Designing an antibody Fv against Spt5

The starting design is an antibody Fv modelled against a sequence from the transcription elongation factor Spt5.

Target: MIVPIRVIIDREKIAMEYIEKEIKLRKLDISALLFLEDLKGYIFLEGEQEDINRAIYGAPHVRGIIKKPVDIKEIKRYLVKEKPSVELNIGDIIEILSGPFKGEKGRITRINEAKKELTIELLEAVVPIPLTISANIVRIVEKKKE

Starting design: VH: QVQLQQSDAELVKPGASVKISCKASGYSYSWKDYHWVKQKPEQGLEWIGYILPLDGEIKYNEKFKGKATLTADKSSSTAYMQLNSLTSEDSAVYFCKMNTYGYWGQGTTLTVSS VL: DIVMTQSQKFMSTSLGNRVSVTCKASQNVDELLAWFQQKPGQSPKTLIYSASKRHSGVPDRFTGSGSGTDFTLTINNVQSEDLAEYFCQQYYEPPFTFGGGTKLEIK

Structure prediction before any mutation:
Amino acid sequence: MIVPIRVIIDREKIAMEYIEKEIKLRKLDISALLFLEDLKGYIFLEGEQEDINRAIYGAPHVRGIIKKPVDIKEIKRYLVKEKPSVELNIGDIIEILSGPFKGEKGRITRINEAKKELTIELLEAVVPIPLTISANIVRIVEKKKE
Amino acid sequence: QVQLQQSDAELVKPGASVKISCKASGYSYSWKDYHWVKQKPEQGLEWIGYILPLDGEIKYNEKFKGKATLTADKSSSTAYMQLNSLTSEDSAVYFCKMNTYGYWGQGTTLTVSS
Amino acid sequence: DIVMTQSQKFMSTSLGNRVSVTCKASQNVDELLAWFQQKPGQSPKTLIYSASKRHSGVPDRFTGSGSGTDFTLTINNVQSEDLAEYFCQQYYEPPFTFGGGTKLEIK
């Protein structure tokens, strides 16, 4: 099950670091830990409810748990990285070529050259959601203008 | 692009209640907090509270408990603030905004005339 | 409640100059501070979040700095359209309080 955790806005990564340490220390059955840049104030855990409760216990900046069920379709996922084949720059408009976001267009906001990953913001989404995706599954639609 | 459309200006009598609306243009933002802010002429900004449409979570500034009541309609992406027992001290411009530092609505002027 | 103080209520400058608007918190708020611009007759517009990060569409001449209790909004190369009132707001803990505002005039 996927459980949304309320976190103080702009403290999501600090909370995630603590929770990741707790998961490893206690060997909890948590399969995913996710932050979406355009859904600030949330982190998402996938696993057993009891283990999720243990993972967040005492974590800094956690405000609570959203008790309502989360449909996996409400949470978009990015795909596994592949080697990039085209030089990409911050500000370029790209189209995603595979995975659950196939056909979506986004603007590059960050490039992680070491991992060959891009952070993009979807242009046509209801809420601008930052995604981290492989540079290998995109194509340039529009180069950054001045 | 997100636009927050607030209801029109209101002129009301002391002791009355008013309900101000704030709607996200063409989109649903049930996962976003809707914040309310008061601005009196020549005075600063005061934070009233927020509501999360997703689960109905509400947080009030203690100064506005009993004065303001926050509600939301998740299906229409509309947040509401009801102000009760109006006095001249409630005359102000009221803004909604999406999340703590997101987009602002255009404001709703409330005039309480005695 | 955390009190946000903008000690300069009014500031005056000339086109092209650099100005700094200050904001002080009564207690530590980390980097959880935003800056807003309100032009006459308009609603506020978000300029800066997380003390130093520009909101979408905000010109590079607006920069934010500071952490903890002392924060600065710097406007480089002031333009005529920068005539406005500037507010800080902490979002470290409720109530999310605002500074009293600083009105920038351009001579």
């Amino acid at each position: 099950m996927i459980v949304p955790i309320r976190v103080i806005i702009d403290r999501e990564k600090i909370a995630m670091e603590y929770i990741e340490k707790e998961i490893k220390l206690r060997k909890l059955d948590i399969s995913a830990l996710l932050f979406l840049e355009d859904l600030k104030g949330y982190i998402f855990l996938e696993g057993e409810q009891e283990d999720i409760n243990r993972a967040i216990y005492g974590a800094p900046h956690v405000r609570g748990i959203i008790k309502k069920p989360v449909d996996i379709k409400e949470i978009k996922r990015y795909l596994v990285k592949e080697k990039p084949s085209v030089e990409l720059n911050i500000g370029d408009i790209i189209e995603i070529l595979s995975g659950p976001f196939k056909g979506e267009k986004g603007r590059i906001t960050r490039i992680n050259e070491a991992k060959k990953e891009l952070t993009i913001e979807l242009l046509e989404a209801v809420v601008p959601i930052p995604l981290t995706i492989s540079a290998n599954i995109v194509r340039i639609v529009e180069k950054k203008k001045e | 692009q997100v636009q927050l459309q607030q209801s029109d200006a209101e002129l009301v009598k002391p002791g009355a209640s008013v309900k101000i609306s704030c709607k996200a243009s063409g989109y649903s933002y049930s996962w976003k907090d809707y914040h309310w802010v008061k601005q009196k002429p020549e005075q600063g900004l005061e934070w009233i509270g927020y509501i999360l449409p997703l689960d109905g979570e509400i947080k009030y500034n203690e100064k506005f408990k009993g004065k303001a009541t926050l509600t939301a309609d998740k299906s229409s992406s509309t947040a509401y603030m009801q102000l009760n027992s109006l006095t001249s001290e409630d005359s102000a411009v009221y803004f909604c905004k999406m999340n703590t530092y997101g987009y602002w609505g255009q404001g709703t002027t409330l005039t309480v005339s005695s | 409640d955390i009190v946000m103080t903008q000690s300069q209520k009014f500031m005056s400058t000339s086109l092209g100059n650099r100005v700094s608007v200050t904001c002080k918190a009564s207690q530590n708020v980390d980097e959880l501070l935003a800056w807003f611009q309100q032009k006459p007759g308009q609603s506020p517009k978000t300029l800066i979040y997380s003390a130093s990060k520009r909101h979408s569409g905000v010109p590079d001449r607006f920069t934010g700095s500071g952490s903890g209790t002392d924060f600065t909004l710097t406007i480089n190369n002031v333009q005529s359209e920068d005539l406005a009132e500037y507010f800080c707001q902490q979002y470290y803990e409720p109530p999310f309080t605002f500074g009293g505002g600083t009105k920038l005039e351009i001579k």

Numbering is sequential along each chain. H: and L: mark the binder's heavy and light chains, and unprefixed residues are the target's. Every structure and binding effect here comes from computation, not from experiment.

H:W31 nestles against P4, L39, Y42, F44 and V70. H:D33 and H:E57 form salt bridges with R6, H:L52 rests against it, and H:Y50 hydrogen-bonds to R63. Along the target's I8–R11 loop, H:Y101 and L:Y91 hydrogen-bond to D10, while L:D30, L:E31 and L:L32 meet R11. Each variant is built on and compared with the reference, the best design so far.

1. If we swap in H:Y50D and L:L32F, does the binder hold the target any differently? Prediction: Yes, it loses hold. No reliable pose emerges, so the new contacts are unknown. Aspartate in CDR-H2 may be too short to replace tyrosine against R63, and phenylalanine in CDR-L1 may crowd R11.

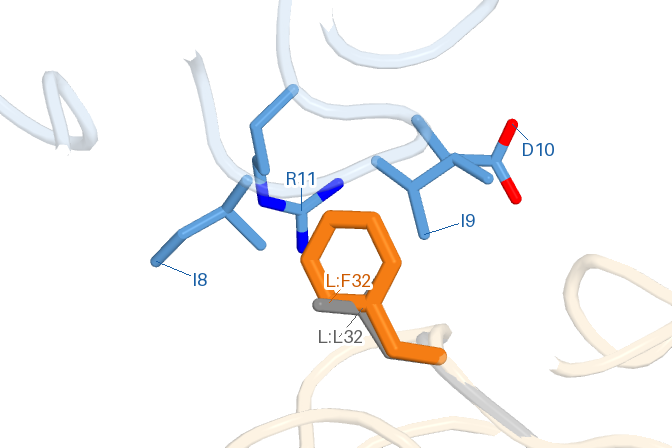
L:L32F overlaid on the earlier pose near I8–R11, with the old side chain gray, the new one orange and target residues blue. Only one of the repeated predictions is pictured each time, with dashes for its possible hydrogen bonds; the text counts only contacts that most of the models share.

2. Are L:Y92L and L:F96Y likely to strengthen binding? Prediction: Yes, likely. In CDR-L3, leucine grazes I8 just as tyrosine did, and the added hydroxyl at L:96 comes with a faint new contact to R63. Such small differences hardly explain the gain. Both substitutions enter the reference.

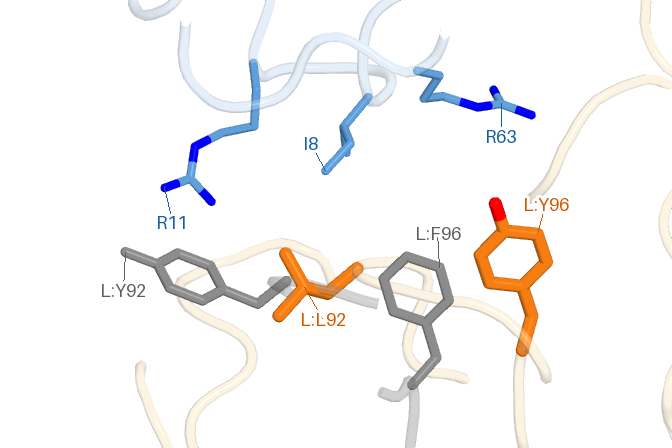
L:Y92L and L:F96Y with I8, R11 and R63.

3. Does the variant with H:S28H, H:T100S and H:Y101F gain or lose affinity? Prediction: It loses affinity. Histidine in CDR-H1 leans on Y78 more than serine did, but H:100 gives up its light touch on I9. Phenylalanine in CDR-H3 keeps I9 yet lacks the hydroxyl for D10, and L:Y91 loses its D10 bond too. Leaving that carboxylate short of partners may be the cost.

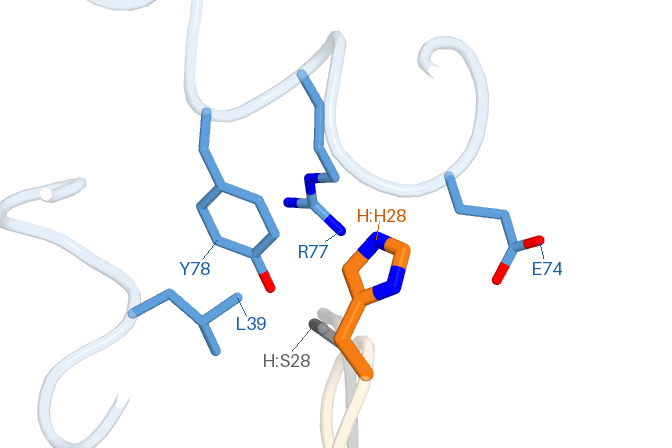
H:S28H with L39, E74, R77 and Y78.

4. Is it true that H:G26L, L:Y91M and L:L92Q would leave binding unaffected? Prediction: No, it would drop sharply. The model finds no convincing pose. Methionine cannot reproduce the hydrogen bond from L:Y91 to D10, glutamine puts a polar group near I8, and replacing the noncontacting glycine could strain CDR-H1. Any of these might contribute.

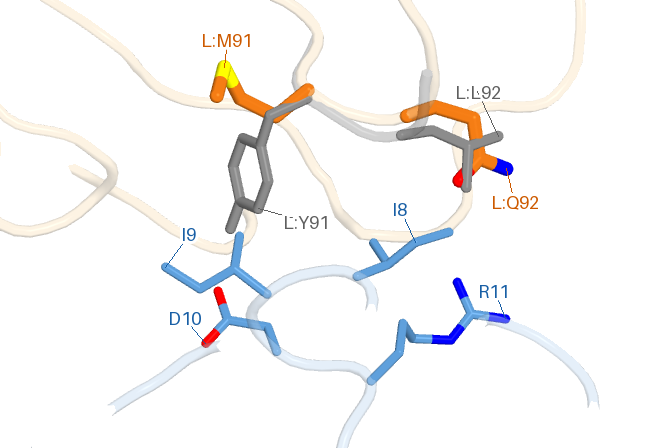
L:Y91M and L:L92Q overlaid on the earlier pose near I8–R11.

5. May I ask whether H:S28P, H:S30I and H:N99D reduce the binder's hold? Prediction: No, the hold becomes firmer. None of the new residues touches the target steadily, and the old contacts of H:S28 with R77 and Y78 and of H:N99 with I9 disappear. Contacts therefore leave the gain unexplained, though proline may stiffen CDR-H1. All three are carried forward.

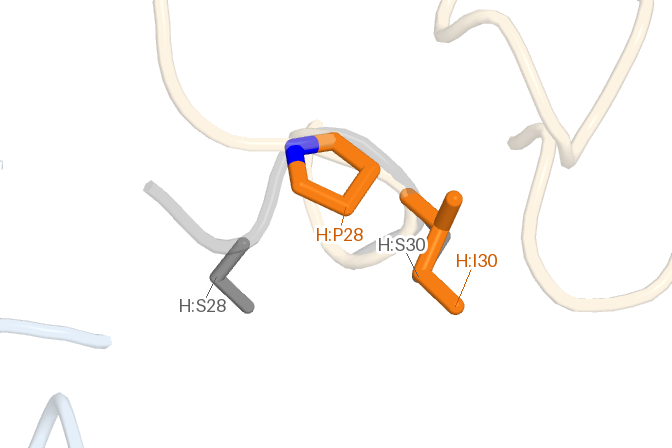
H:S28P and H:S30I, with the old binder overlaid on the new pose and no target residue close enough to draw.

6. With H:Y29F and H:L52E swapped in, does the hold change? Prediction: Yes, it becomes much weaker. The pose is too uncertain to read. H:Y29 only brushed Y78, whereas H:L52 lay against R6. Glutamate might seem a natural partner for arginine, but H:D33 and H:E57 already fill that role, and another acid may repel them while sacrificing nonpolar packing.

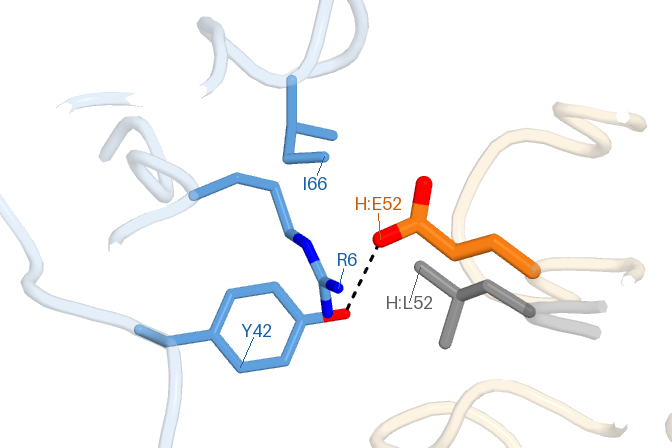
H:L52E with R6, Y42 and I66.

7. Are H:Y101R, L:Y49L and L:L92F likely to strengthen binding? Prediction: No, they probably weaken it. Arginine trades tyrosine's hydrogen bond to D10 for a salt bridge, but brings positive charge close to K40, which may offset the benefit. Framework position L:49 loses its slight D10 contact, and L:92 still only skims I8. The bonds from L:Y91 to D10 and H:K32 to the D38 backbone also go.

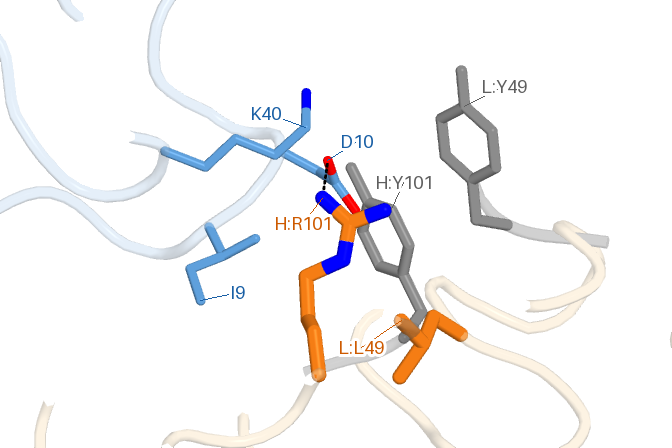
H:Y101R and L:Y49L with I9, D10 and K40.

8. Does the variant with L:L32Y and L:Y91Q gain or lose affinity? Prediction: It loses affinity. The larger L:32 leaves R11 for I8 and a hydrogen bond to H61, while glutamine abandons tyrosine's contacts with I9 and D10. The binder shifts, breaking heavy-chain bonds to D38, R63 and D10. The new contacts apparently cannot make up for these losses.

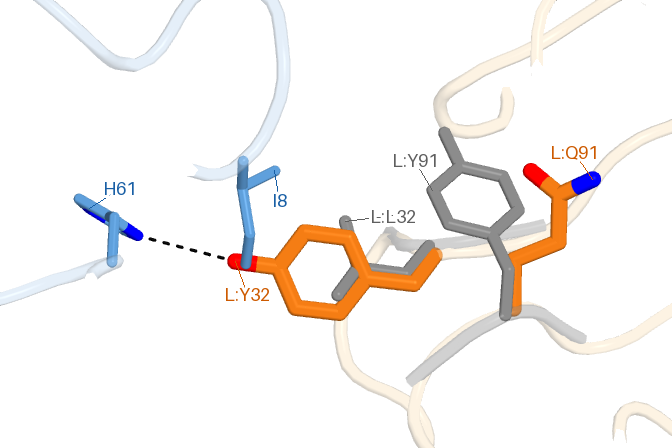
L:L32Y and L:Y91Q with I8 and H61, the old binder overlaid on the new pose.

9. Would H:Y50W and H:Y101N leave binding unaffected? Prediction: No, it would drop. Tryptophan lies against R6 instead of bonding to R63. Asparagine scarcely reaches I9 and D10, where tyrosine packed and donated a hydrogen bond, and H:K32 lets go of D38. The reach of both tyrosines may matter, though this pair cannot separate them.

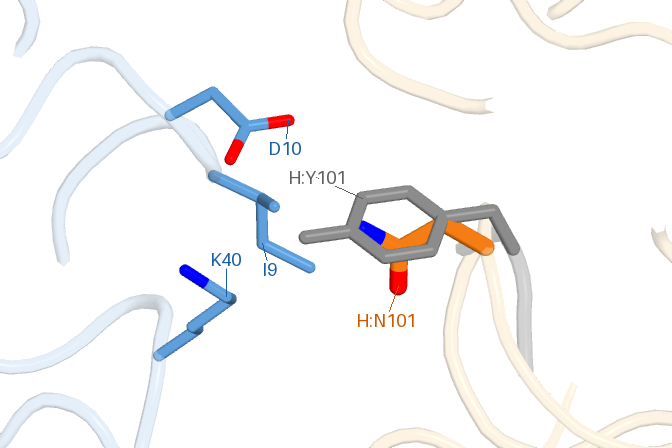
H:Y101N with I9, D10 and K40, the old binder overlaid on the new pose.

10. Do L:L32V and L:Y49Q reduce how well the binder holds on? Prediction: No, the hold becomes firmer. The compact valine touches I8 as well as R11, and glutamine hydrogen-bonds to D10, which tyrosine merely brushed. L:S50 also bonds to D10 as H:Y101 releases it, and H:K32 moves from the backbone of D38 to that of K40. The light chain's polar groups seem to suit D10 well. Both substitutions are kept.

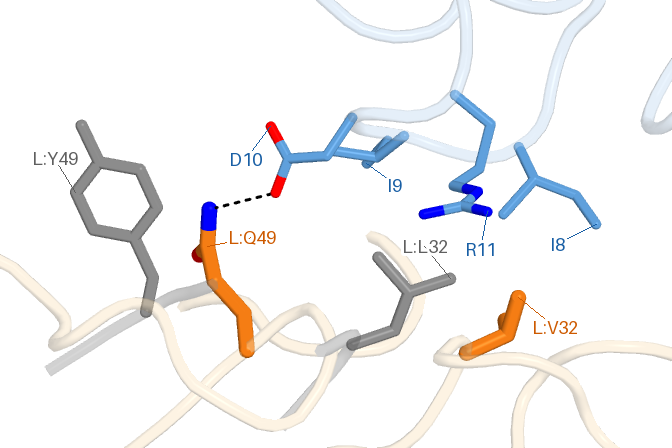
L:L32V and L:Y49Q with I8, I9, D10 and R11.

11. If we swap in H:K32F and L:Y91N, does the binder hold on differently? Prediction: Yes, it loses much of its hold. Phenylalanine exchanges lysine's bond to the K40 backbone for packing against L39, and asparagine loses the contact tyrosine now makes with I8. The pose moves and L:Q49 parts from D10, so the damage may come from displacing the wider interface.

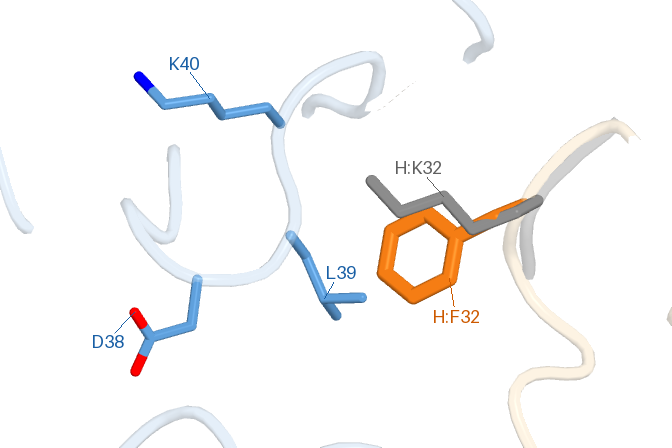
H:K32F with D38, L39 and K40.

12. Are H:L52I and H:L54K likely to strengthen binding? Prediction: No, they probably weaken it greatly. No dependable pose is found. These CDR-H2 leucines covered R6 and I66. Isoleucine branches nearer the backbone and may fit poorly, while lysine brings charge to a nonpolar contact near the positive R6.

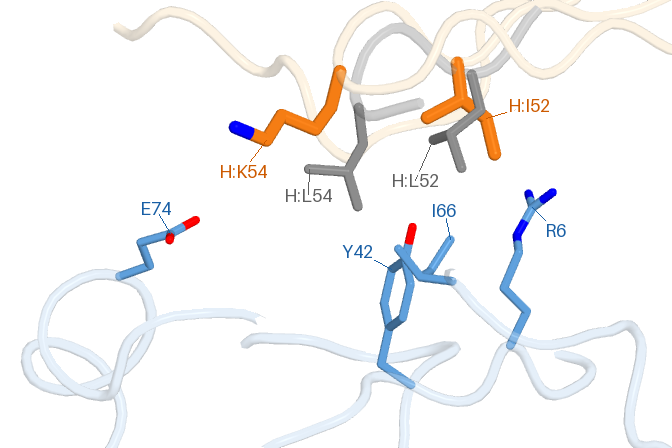
H:L52I and H:L54K overlaid on the earlier pose with R6, Y42, I66 and E74.

13. Does the variant with H:K32V, H:Y34E and L:Y91T gain or lose affinity? Prediction: It gains affinity. The K40 backbone bond and the I8 packing of L:Y91 vanish, and none of the new residues makes a steady contact. However, H:P28 settles against L39, and L:K53 no longer sits near the like-charged K40. The benefit may be indirect, and neither H:K32 nor L:Y91 appears indispensable here. This becomes the reference.

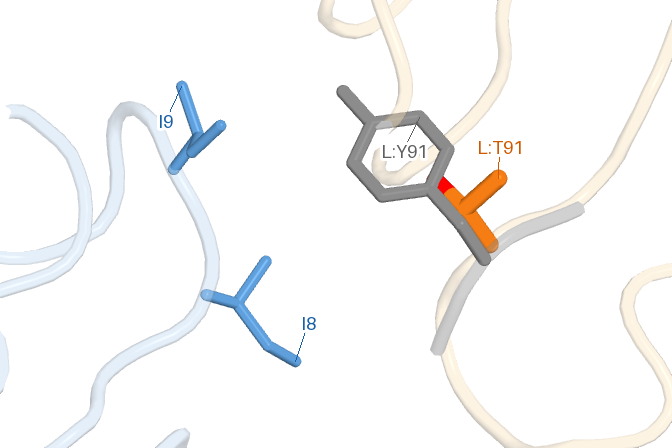
L:Y91T with I8 and I9.

14. Is it true that H:P28N and L:Q49Y would leave binding unaffected? Prediction: No, it would drop sharply. Asparagine keeps proline's packing on L39 and Y78 and adds hydrogen bonds to Y78 and the D38 backbone. The restored tyrosine, however, only grazes D10. Losing glutamine's bond there, or proline's rigidity, may outweigh the additions.

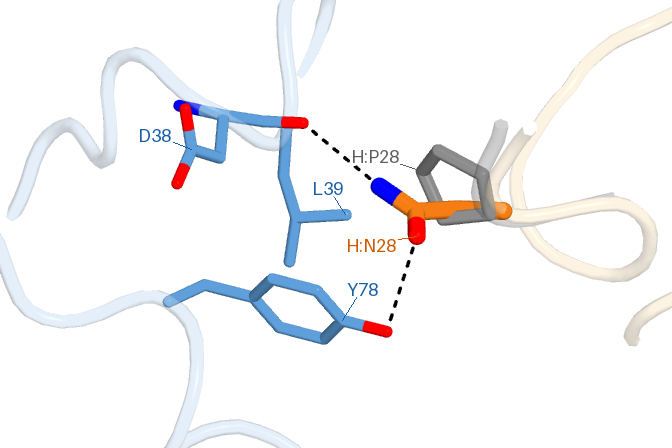
H:P28N with D38, L39 and Y78.

The best design is variant 13, predicted to bind far better than the start, with a confidently modelled interface. It carries H:S28P, H:S30I, H:K32V, H:Y34E, H:N99D, L:L32V, L:Y49Q, L:Y91T, L:Y92L and L:F96Y.

Final design: VH: QVQLQQSDAELVKPGASVKISCKASGYPYIWVDEHWVKQKPEQGLEWIGYILPLDGEIKYNEKFKGKATLTADKSSSTAYMQLNSLTSEDSAVYFCKMDTYGYWGQGTTLTVSS VL: DIVMTQSQKFMSTSLGNRVSVTCKASQNVDEVLAWFQQKPGQSPKTLIQSASKRHSGVPDRFTGSGSGTDFTLTINNVQSEDLAEYFCQQTLEPPYTFGGGTKLEIK

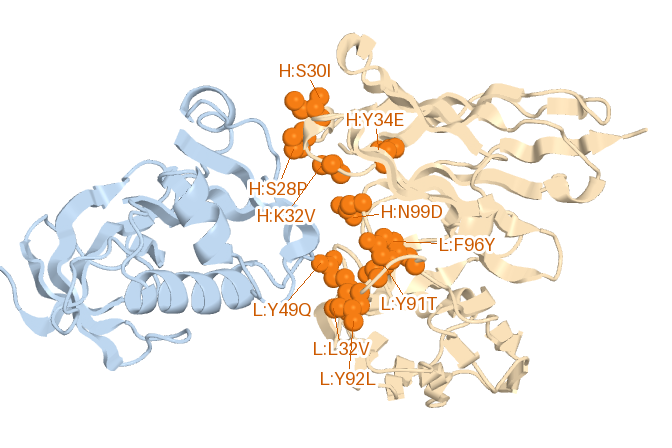
The final complex, with the target pale blue, the binder pale orange and side chains that differ from the start as orange spheres.

What does this target want from a binder? Substitutions always came in groups, so single-position preferences are inferences. The predictions favor nonpolar cover for the patch around L39, Y42, F44 and Y78, supplied by H:W31, which was never varied, and H:P28. Around R6 and R63 they favor the acids H:D33 and H:E57, tyrosine at H:50, and leucines at H:52 and H:54 against R6 and I66.

On the I8–R11 loop, they favor compact L:V32 against I8, H:Y101 and H:D99 against I9, polar L:Q49, L:S50 and L:K53 around D10, and acidic L:E31 for R11. They argue against aromatics at L:32, charges replacing the CDR-H2 leucines, positive charge near K40, and new contacts that cost D10 its partners.